The target was a nuclear transport factor 2 family protein from Bowmanella, or possibly one domain of it.

Target sequence: MNPILNKLEHFYKTLQPDALHCLADIYDKQVRFVDPVGQHQGLEQVQHYFANLLHSCQTCRFDLHTQHLCGDIAYIHWTMYYAHPRLKGATLLSIEGISEIHLGTQRIVYQRDYYDLGAMLYEHLPLLGPLVKWLKRRLAV

The binder was a minibinder of 63 residues in three helices.

Starting design: SYEALKRLYEGVEENPEQIVELAAGAYTMHVGNDAAALKQHRKLMREFLRAAIALMKEDLANQ

Computed backbone of the complex, before any changes:
Amino acid sequence: MNPILNKLEHFYKTLQPDALHCLADIYDKQVRFVDPVGQHQGLEQVQHYFANLLHSCQTCRFDLHTQHLCGDIAYIHWTMYYAHPRLKGATLLSIEGISEIHLGTQRIVYQRDYYDLGAMLYEHLPLLGPLVKWLKRRLAV
Amino acid sequence: SYEALKRLYEGVEENPEQIVELAAGAYTMHVGNDAAALKQHRKLMREFLRAAIALMKEDLANQ
């Protein structure tokens, strides 16, 4: 088992605000972290991203499923469980995703998370959720 | 159904700024209180809603 991936797994499974300092042991200072919203360049922006997530959600945790490591590149399939006051009154929700992770010598140097942003946020909102679903059906053949 | 689309159209057409603000509020999950990011999100959501309203109206007229 790769020790960097072990640290990441422990961080995700015990995700709490007081664990954010542990990110320095996982991510390179110049890490590039990409998600469907945008890019976070450097460790400080990644720490800020996780801080925002944890402060916004009443609950946030990840279950990591399969991992595939080939050379320096790992793919991790996960489920995120989250509860946010603006999403169905803080009902516990879930979304699946995949992380593409590039390993340096001691730390992650690149990560890209792939997930359906619309399903995570917009489909749970009044009026906008039904609108998004209507558009999806209209585009289907 | 026609009735379901009509209810959706009326809800969206009557409440566009409420939708814009709810979506921006949810988006803070990713950007926090970044005022520039939230301003851009509101602008794009307004443009999206305007286009979606026009499309729903066209579909209702063709039934």
């Amino acid at each position: 088992m790769n020790p960097i991936l072990n640290k990441l797994e422990h961080f995700y499974k015990t995700l709490q605000p007081d664990a954010l300092h542990c990110l320095a042991d996982i991510y390179d200072k110049q890490v590039r972290f990409v998600d469907p919203v945008g890019q976070h360049q450097g460790l400080e922006q990644v720490q800020h991203y996780f801080a925002n997530l944890l402060h916004s959600c009443q609950t946030c945790r990840f279950d990591l499923h399969t991992q595939h490591l080939c050379g320096d590149i790992a793919y991790i399939h996960w489920t995120m469980y989250y509860a946010h006051p603006r999403l169905k009154g803080a009902t516990l929700l879930s979304i699946e995703g995949i992380s593409e992770i590039h390993l340096g010598t001691q730390r992650i140097v690149y990560q890209r998370d792939y997930y359906d942003l619309g399903a995570m946020l917009y489909e749970h909102l009044p009026l906008l959720g039904p609108l998004v679903k209507w558009l999806k059906r209209r585009l289907a053949v | 159904s026609y009735e379901a689309l009509k209810r959706l159209y009326e809800g969206v057409e009557e409440n566009p700024e409420q939708i814009v603000e709810l979506a921006a509020g949810a988006y803070t999950m990713h950007v926090g209180n970044d005022a520039a990011a939230l301003k851009q999100h509101r602008k794009l959501m307004r443009e999206f809603l305007r286009a979606a309203i026009a499309l729903m109206k066209e579909d209702l007229a063709n039934q």

The site was largely hydrophobic. One part ran along the target from L125 to R138, taking in P126, L127, L128, P130, L131, W134 and L135. The other gathered V37, L53, C57, Y82, H84, Y115, M120, L121 and Y122. Binder helices 1 and 3 lay mainly against the first part, while helix 2 spanned both.

All structures and binding outcomes described here came from computational prediction, not from measurement. Each mutant was built on, and compared with, the best design up to that point, called the template.

## Mutant 1: H41N

H41N, in helix 3, was superior to the starting design by the score and became the template. The histidine had both hydrogen-bonded to target Y122 and rested against it; asparagine kept only the hydrogen bond. Binder M45 now reached Y122, and binder M29 gained contact with target L121 and a backbone hydrogen bond to target N52. The smaller polar side chain may have let its neighbors settle closer.

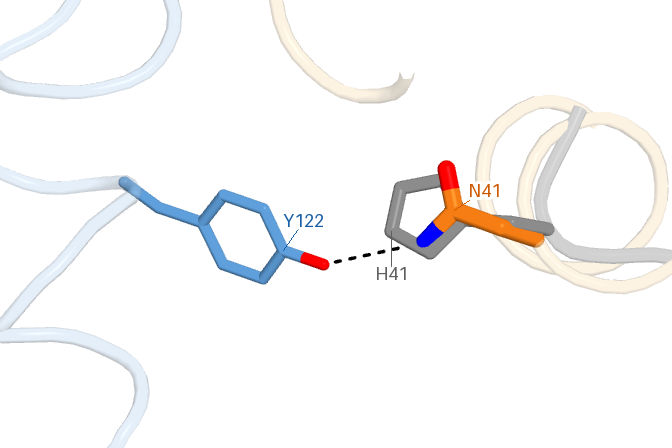
H41N beside target Y122, with the old side chain gray, the new one orange and target residues blue, as in all the close-ups. Only one of the repeated predictions is pictured each time, with dashes for its possible hydrogen bonds; only those that persist from model to model count as bonds in the text.

## Mutant 2: A52G

The helix 3 swap A52G was computed to be neutral, and the template stayed. Alanine had sat against target L131, whereas glycine only grazed L131 and W134. Binder V12 lost L131 and M29 lost L121, but binder F48 picked up target L128 and V132. These small gains and losses apparently canceled.

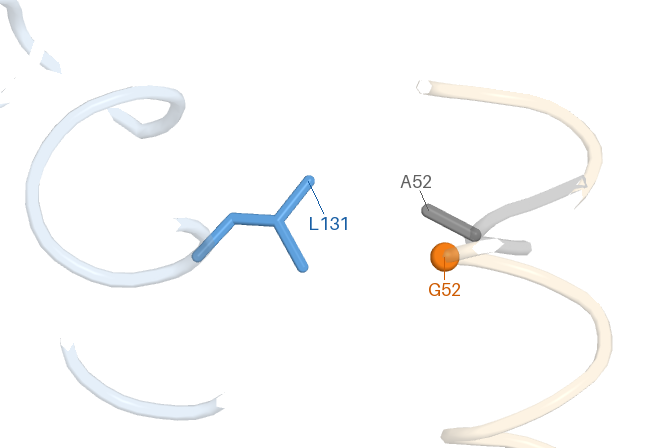
A52G with target L131.

## Mutant 3: L49H

L49H left the score essentially level and was not kept. This helix 3 leucine had only brushed target L131, and histidine made no lasting contact with the target. Binder F48 gained L128 while M45 lost Y122. A position so peripheral probably had little to lose from becoming polar.

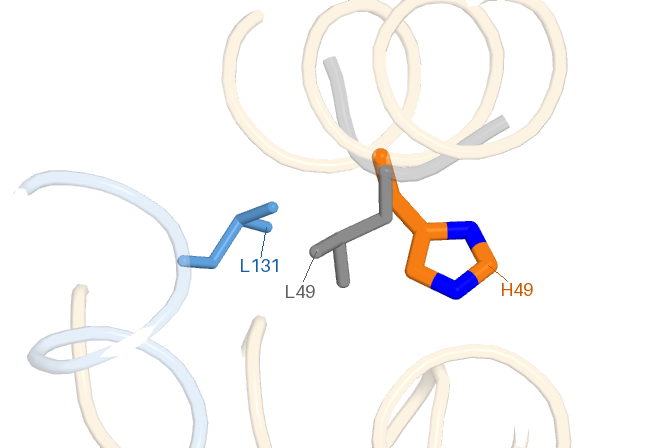
L49H with target L131.

## Mutant 4: L22D/E47K

The pair L22D/E47K was inferior by the score. In helix 2, L22 had lain against target P126; aspartate instead touched L125 and formed a salt bridge with R86. The backbone of binder T28 also gained a hydrogen bond to target S56. Position 47, in helix 3, engaged the target with neither side chain. The new polar bonds may not have repaid the lost leucine-proline packing, although the charge reversal at 47 could also have mattered.

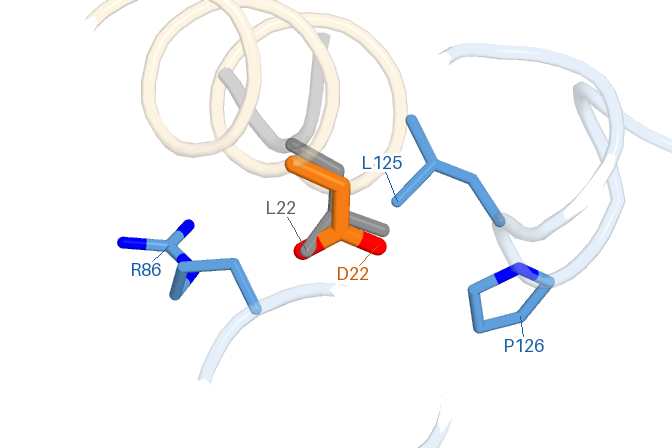
L22D with target R86, L125 and P126.

## Mutant 5: G25D/H30L

G25D/H30L, both in helix 2, was computed to be favorable and became the new template, with N41 carried along. G25 had hardly reached target R86, and aspartate now packed against it, though without a salt bridge. Leucine at 30 kept the histidine's contacts with target V37, M120 and L121, giving up L117 and a hydrogen bond to Y115. Binder V31 gained V37, and N15 lost L127.

Leucine plausibly suited these nonpolar surroundings, where histidine is costly to strip of water, and aspartate offered a complementary charge near the arginine. The credit could not be divided between them.

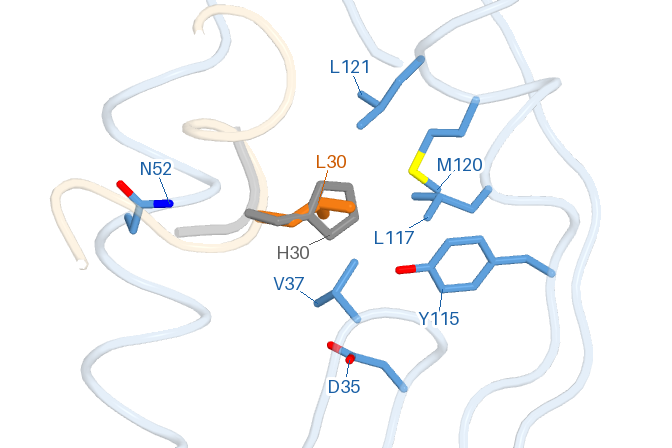
H30L with target D35, V37, N52, Y115, L117, M120 and L121.

## Mutant 6: L8I/L55W

L8I/L55W was computed to be unfavorable. In helix 1, isoleucine kept the leucine's contacts with target P130 and L131 but lost W134. In helix 3, tryptophan stayed against W134 and exchanged R138 for L135. Binder D59 gained W134, while V12 lost L131. Both swaps preserved hydrophobicity, so the altered shape of one or both side chains around W134 was the likelier problem.

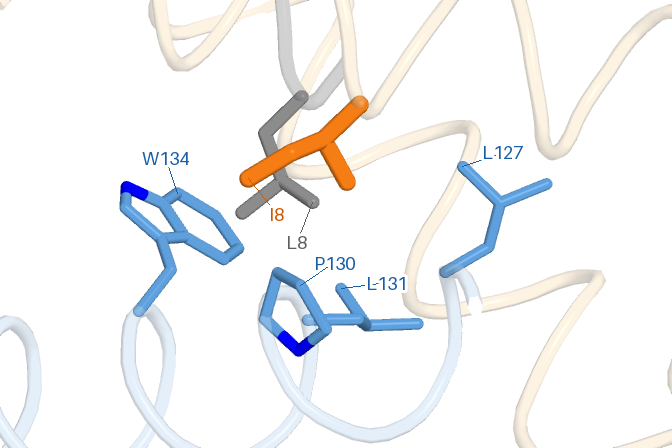
L8I with target L127, P130, L131 and W134.

## Mutant 7: F48H/M56I

By the score, the helix 3 pair F48H/M56I was inferior to the template. F48 had covered target L128, L131 and L135, and histidine held none of them. Isoleucine at 56 retained W134 but lost the methionine's contact with L131, while binder D59 gained W134. Both swaps withdrew nonpolar surface from L131, and either could have been costly.

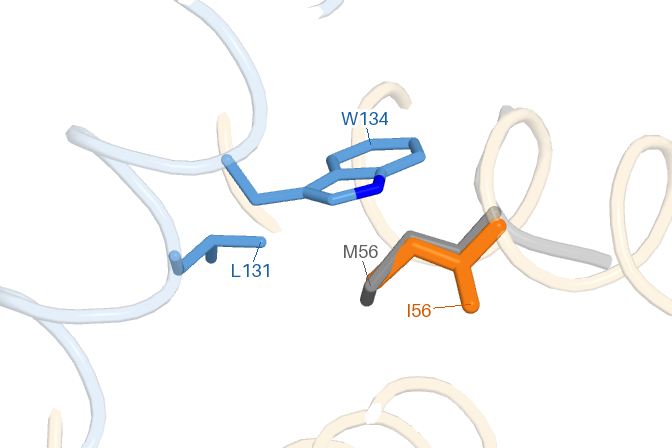
M56I with target L131 and W134.

## Mutant 8: I19V

With I19V, in helix 2, the score hardly moved, and the template was retained. Valine reached target L127 and L128 just as isoleucine had. Binder L8 shifted from W134 to L127, and V12 lost L131. The shorter branched side chain was apparently enough for this pair of leucines.

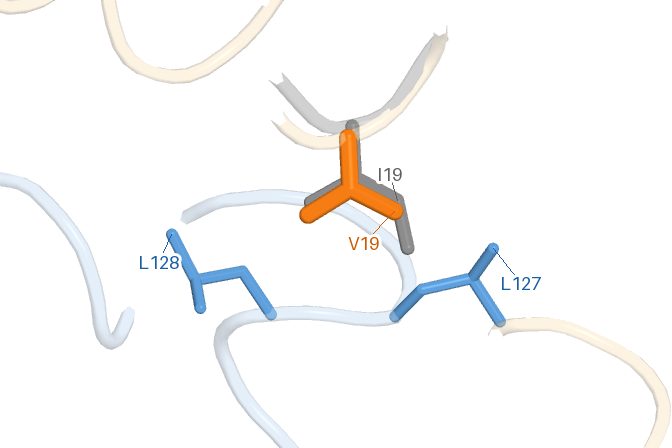
I19V with target L127 and L128.

## Mutant 9: L30H/L44D

The prediction for L30H/L44D was unfavorable. Histidine at 30 recovered target L117 and the hydrogen bond to Y115, but binder V31 lost V37. Position 44 had no persistent target contact before or after. This agreed with a preference for leucine at 30, without isolating it, since aspartate at 44 might have unsettled helix 3 itself.

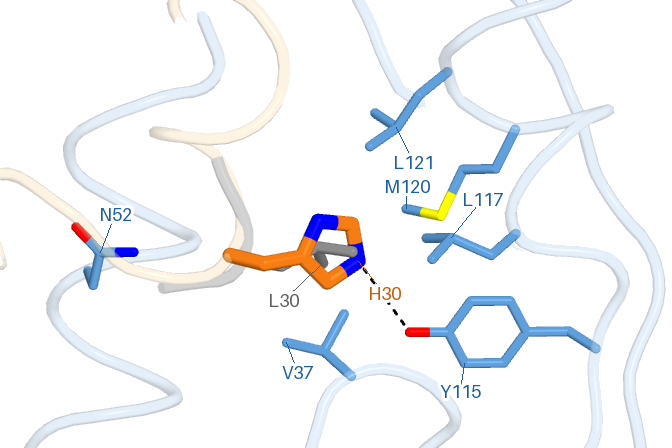
L30H with target V37, N52, Y115, L117, M120 and L121.

## Mutant 10: A26E

A26E was far inferior by the score. The alanine, in helix 2, had sat against target L125, and with glutamate the complex could no longer be modelled reliably. There were thus no new contacts to read, but a long, charged side chain probably could not fit where a methyl group had met a leucine.

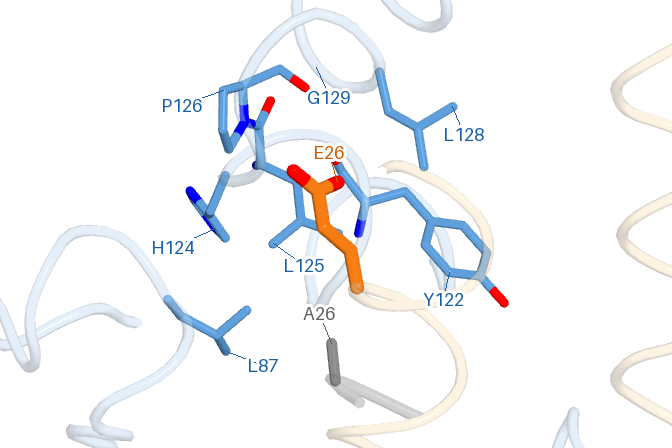
A26E laid onto the template's pose, with target L87, Y122, H124, L125, P126, L128 and G129.

## Mutant 11: V12Y/D59K

V12Y/D59K was computed to be strongly unfavorable. In the template, V12 in helix 1 had touched target L131, and D59 in helix 3 had formed a salt bridge with R138. The mutant gave no trustworthy binding arrangement. Tyrosine may have crowded L131, lysine may have been repelled by R138, or both.

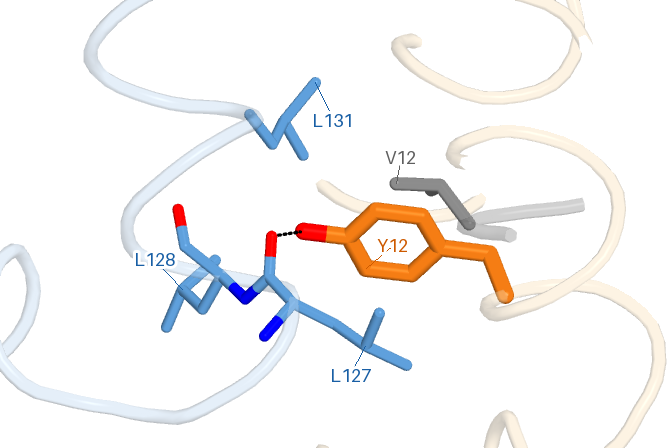
V12Y with target L127, L128 and L131.

## Mutant 12: Y27F/L30F

The helix 2 swaps Y27F/L30F were inferior by a wide margin in the score. F27 still met target V37, and F30 added L117 to the leucine's V37, M120 and L121. Around them, binder A26 gained L121 and M29 gained S56, but L22 lost P126, M29 lost Y82 and V31 lost V37. The bulkier ring at 30 may have displaced the helix, though the missing hydroxyl at 27 could also have contributed.

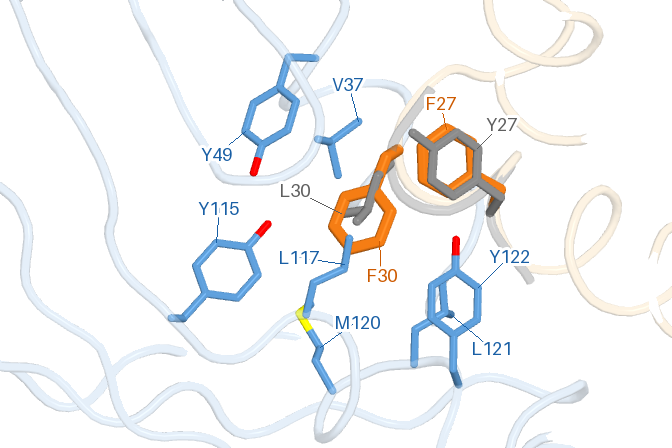
Y27F/L30F with target V37, Y49, Y115, L117, M120, L121 and Y122.

## Mutant 13: G32L/A52Y

G32L/A52Y proved highly unfavorable in the computation. Binder G32, in the loop after helix 2, had just skimmed target N52, and binder A52 had rested on L131. The mutant could not be placed on the target with confidence. Leucine may have restricted a turn that needed glycine, or tyrosine may have overfilled a space where alanine and glycine had both fitted.

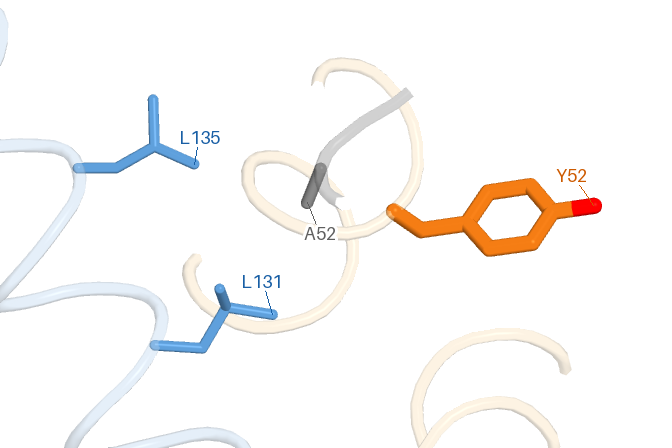
A52Y laid onto the template's pose, with target L131 and L135.

## Mutant 14: Y27K

On its own, Y27K was markedly inferior by the score. Lysine still touched target V37, and binder N15 regained L127, so the contacts did not explain the drop. A flexible, charged side chain was perhaps a poor substitute for tyrosine beside this nonpolar surface.

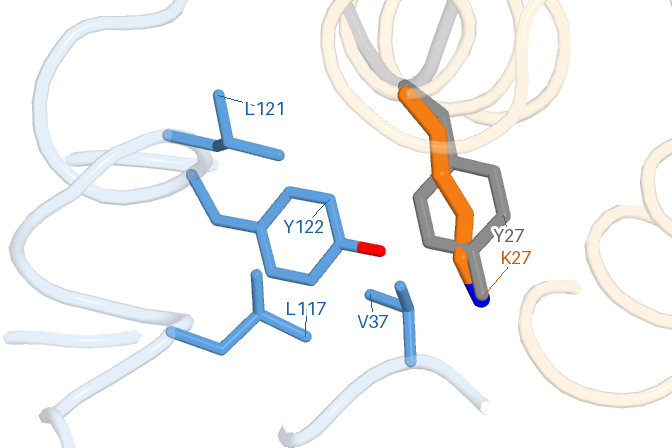
Y27K with target V37, L117, L121 and Y122.

## Mutant 15: N41Q

N41Q made no appreciable difference to the score, so asparagine stayed. Glutamine preserved the hydrogen bond to target Y122, and the other contacts were unchanged. An amide of either length seemed to serve.

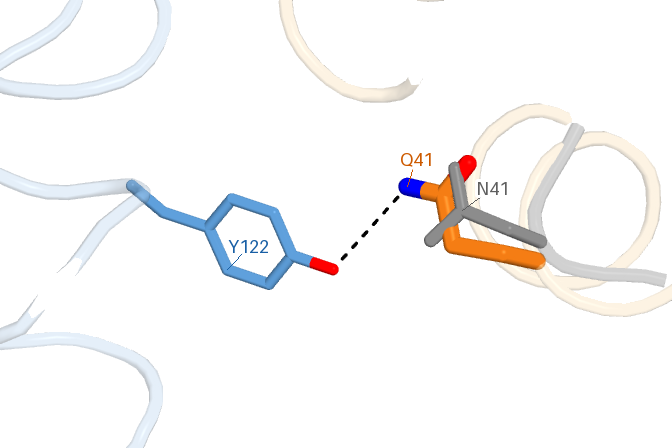
N41Q with target Y122.

## Mutant 16: V31T/M56I

For V31T/M56I, the computed result was very unfavorable. V31, at the end of helix 2, had leaned on target V37, and M56 on L131 and W134; the mutant yielded no dependable model of the complex. Threonine put a hydroxyl in place of a methyl at a nonpolar contact, which may have hurt. M56I had also appeared in the unfavorable mutant 7, however, and neither swap was tested alone.

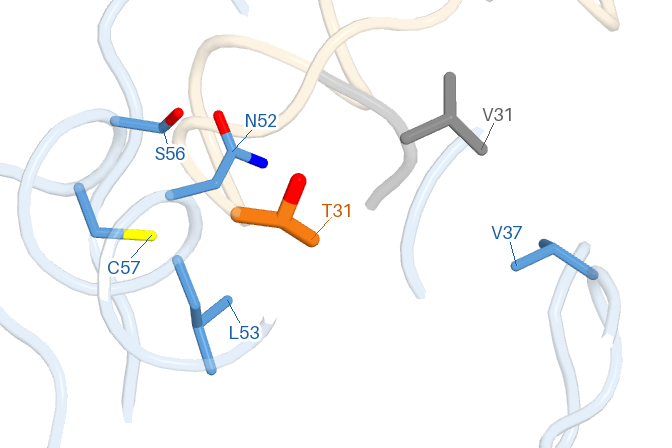
V31T laid onto the template's pose, with target V37, N52, L53, S56 and C57.

## The final design

The best design was mutant 5, carrying G25D/H30L/H41N. It was far superior to the starting design by the score, and its interface was predicted with confidence.

Final sequence: SYEALKRLYEGVEENPEQIVELAADAYTMLVGNDAAALKQNRKLMREFLRAAIALMKEDLANQ

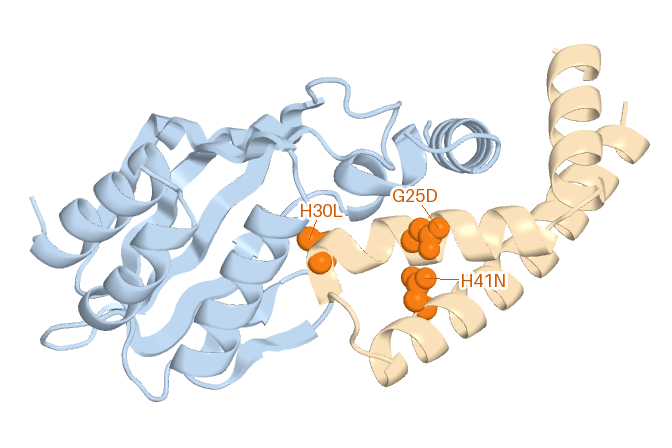
The whole final complex, with the target pale blue, the binder pale orange and side chains that differ from the start as orange spheres.

## What the target wanted

The predictions favored closely fitted nonpolar side chains on both parts of the site. Along the target's stretch from L127 to R138, binder L5, L8, V12, I19, M45, F48, A52, L55 and M56 supplied the packing, with valine acceptable at 19 and glycine at 52. In helix 2, the favored arrangement had L22 against P126, a small A26 against L125, and Y27, L30 and V31 around V37. Binder M29, never varied, lay among target L53, C57, Y82, H84, M120 and L121.

The polar residues in the favored design included an amide at 41 bonded to Y122, and aspartates at 25 and 59 facing R86 and R138. An added salt bridge or a restored hydrogen bond did not by itself guarantee a better prediction.

The clearest swaps to avoid, each tested alone, were glutamate at 26 and lysine at 27. Paired swaps argued less directly against large aromatics at 12, 30, 52 and 55, polar residues at 22, 30, 31 and 48, isoleucine at 8 and 56, leucine at 32, and a positive charge at 59.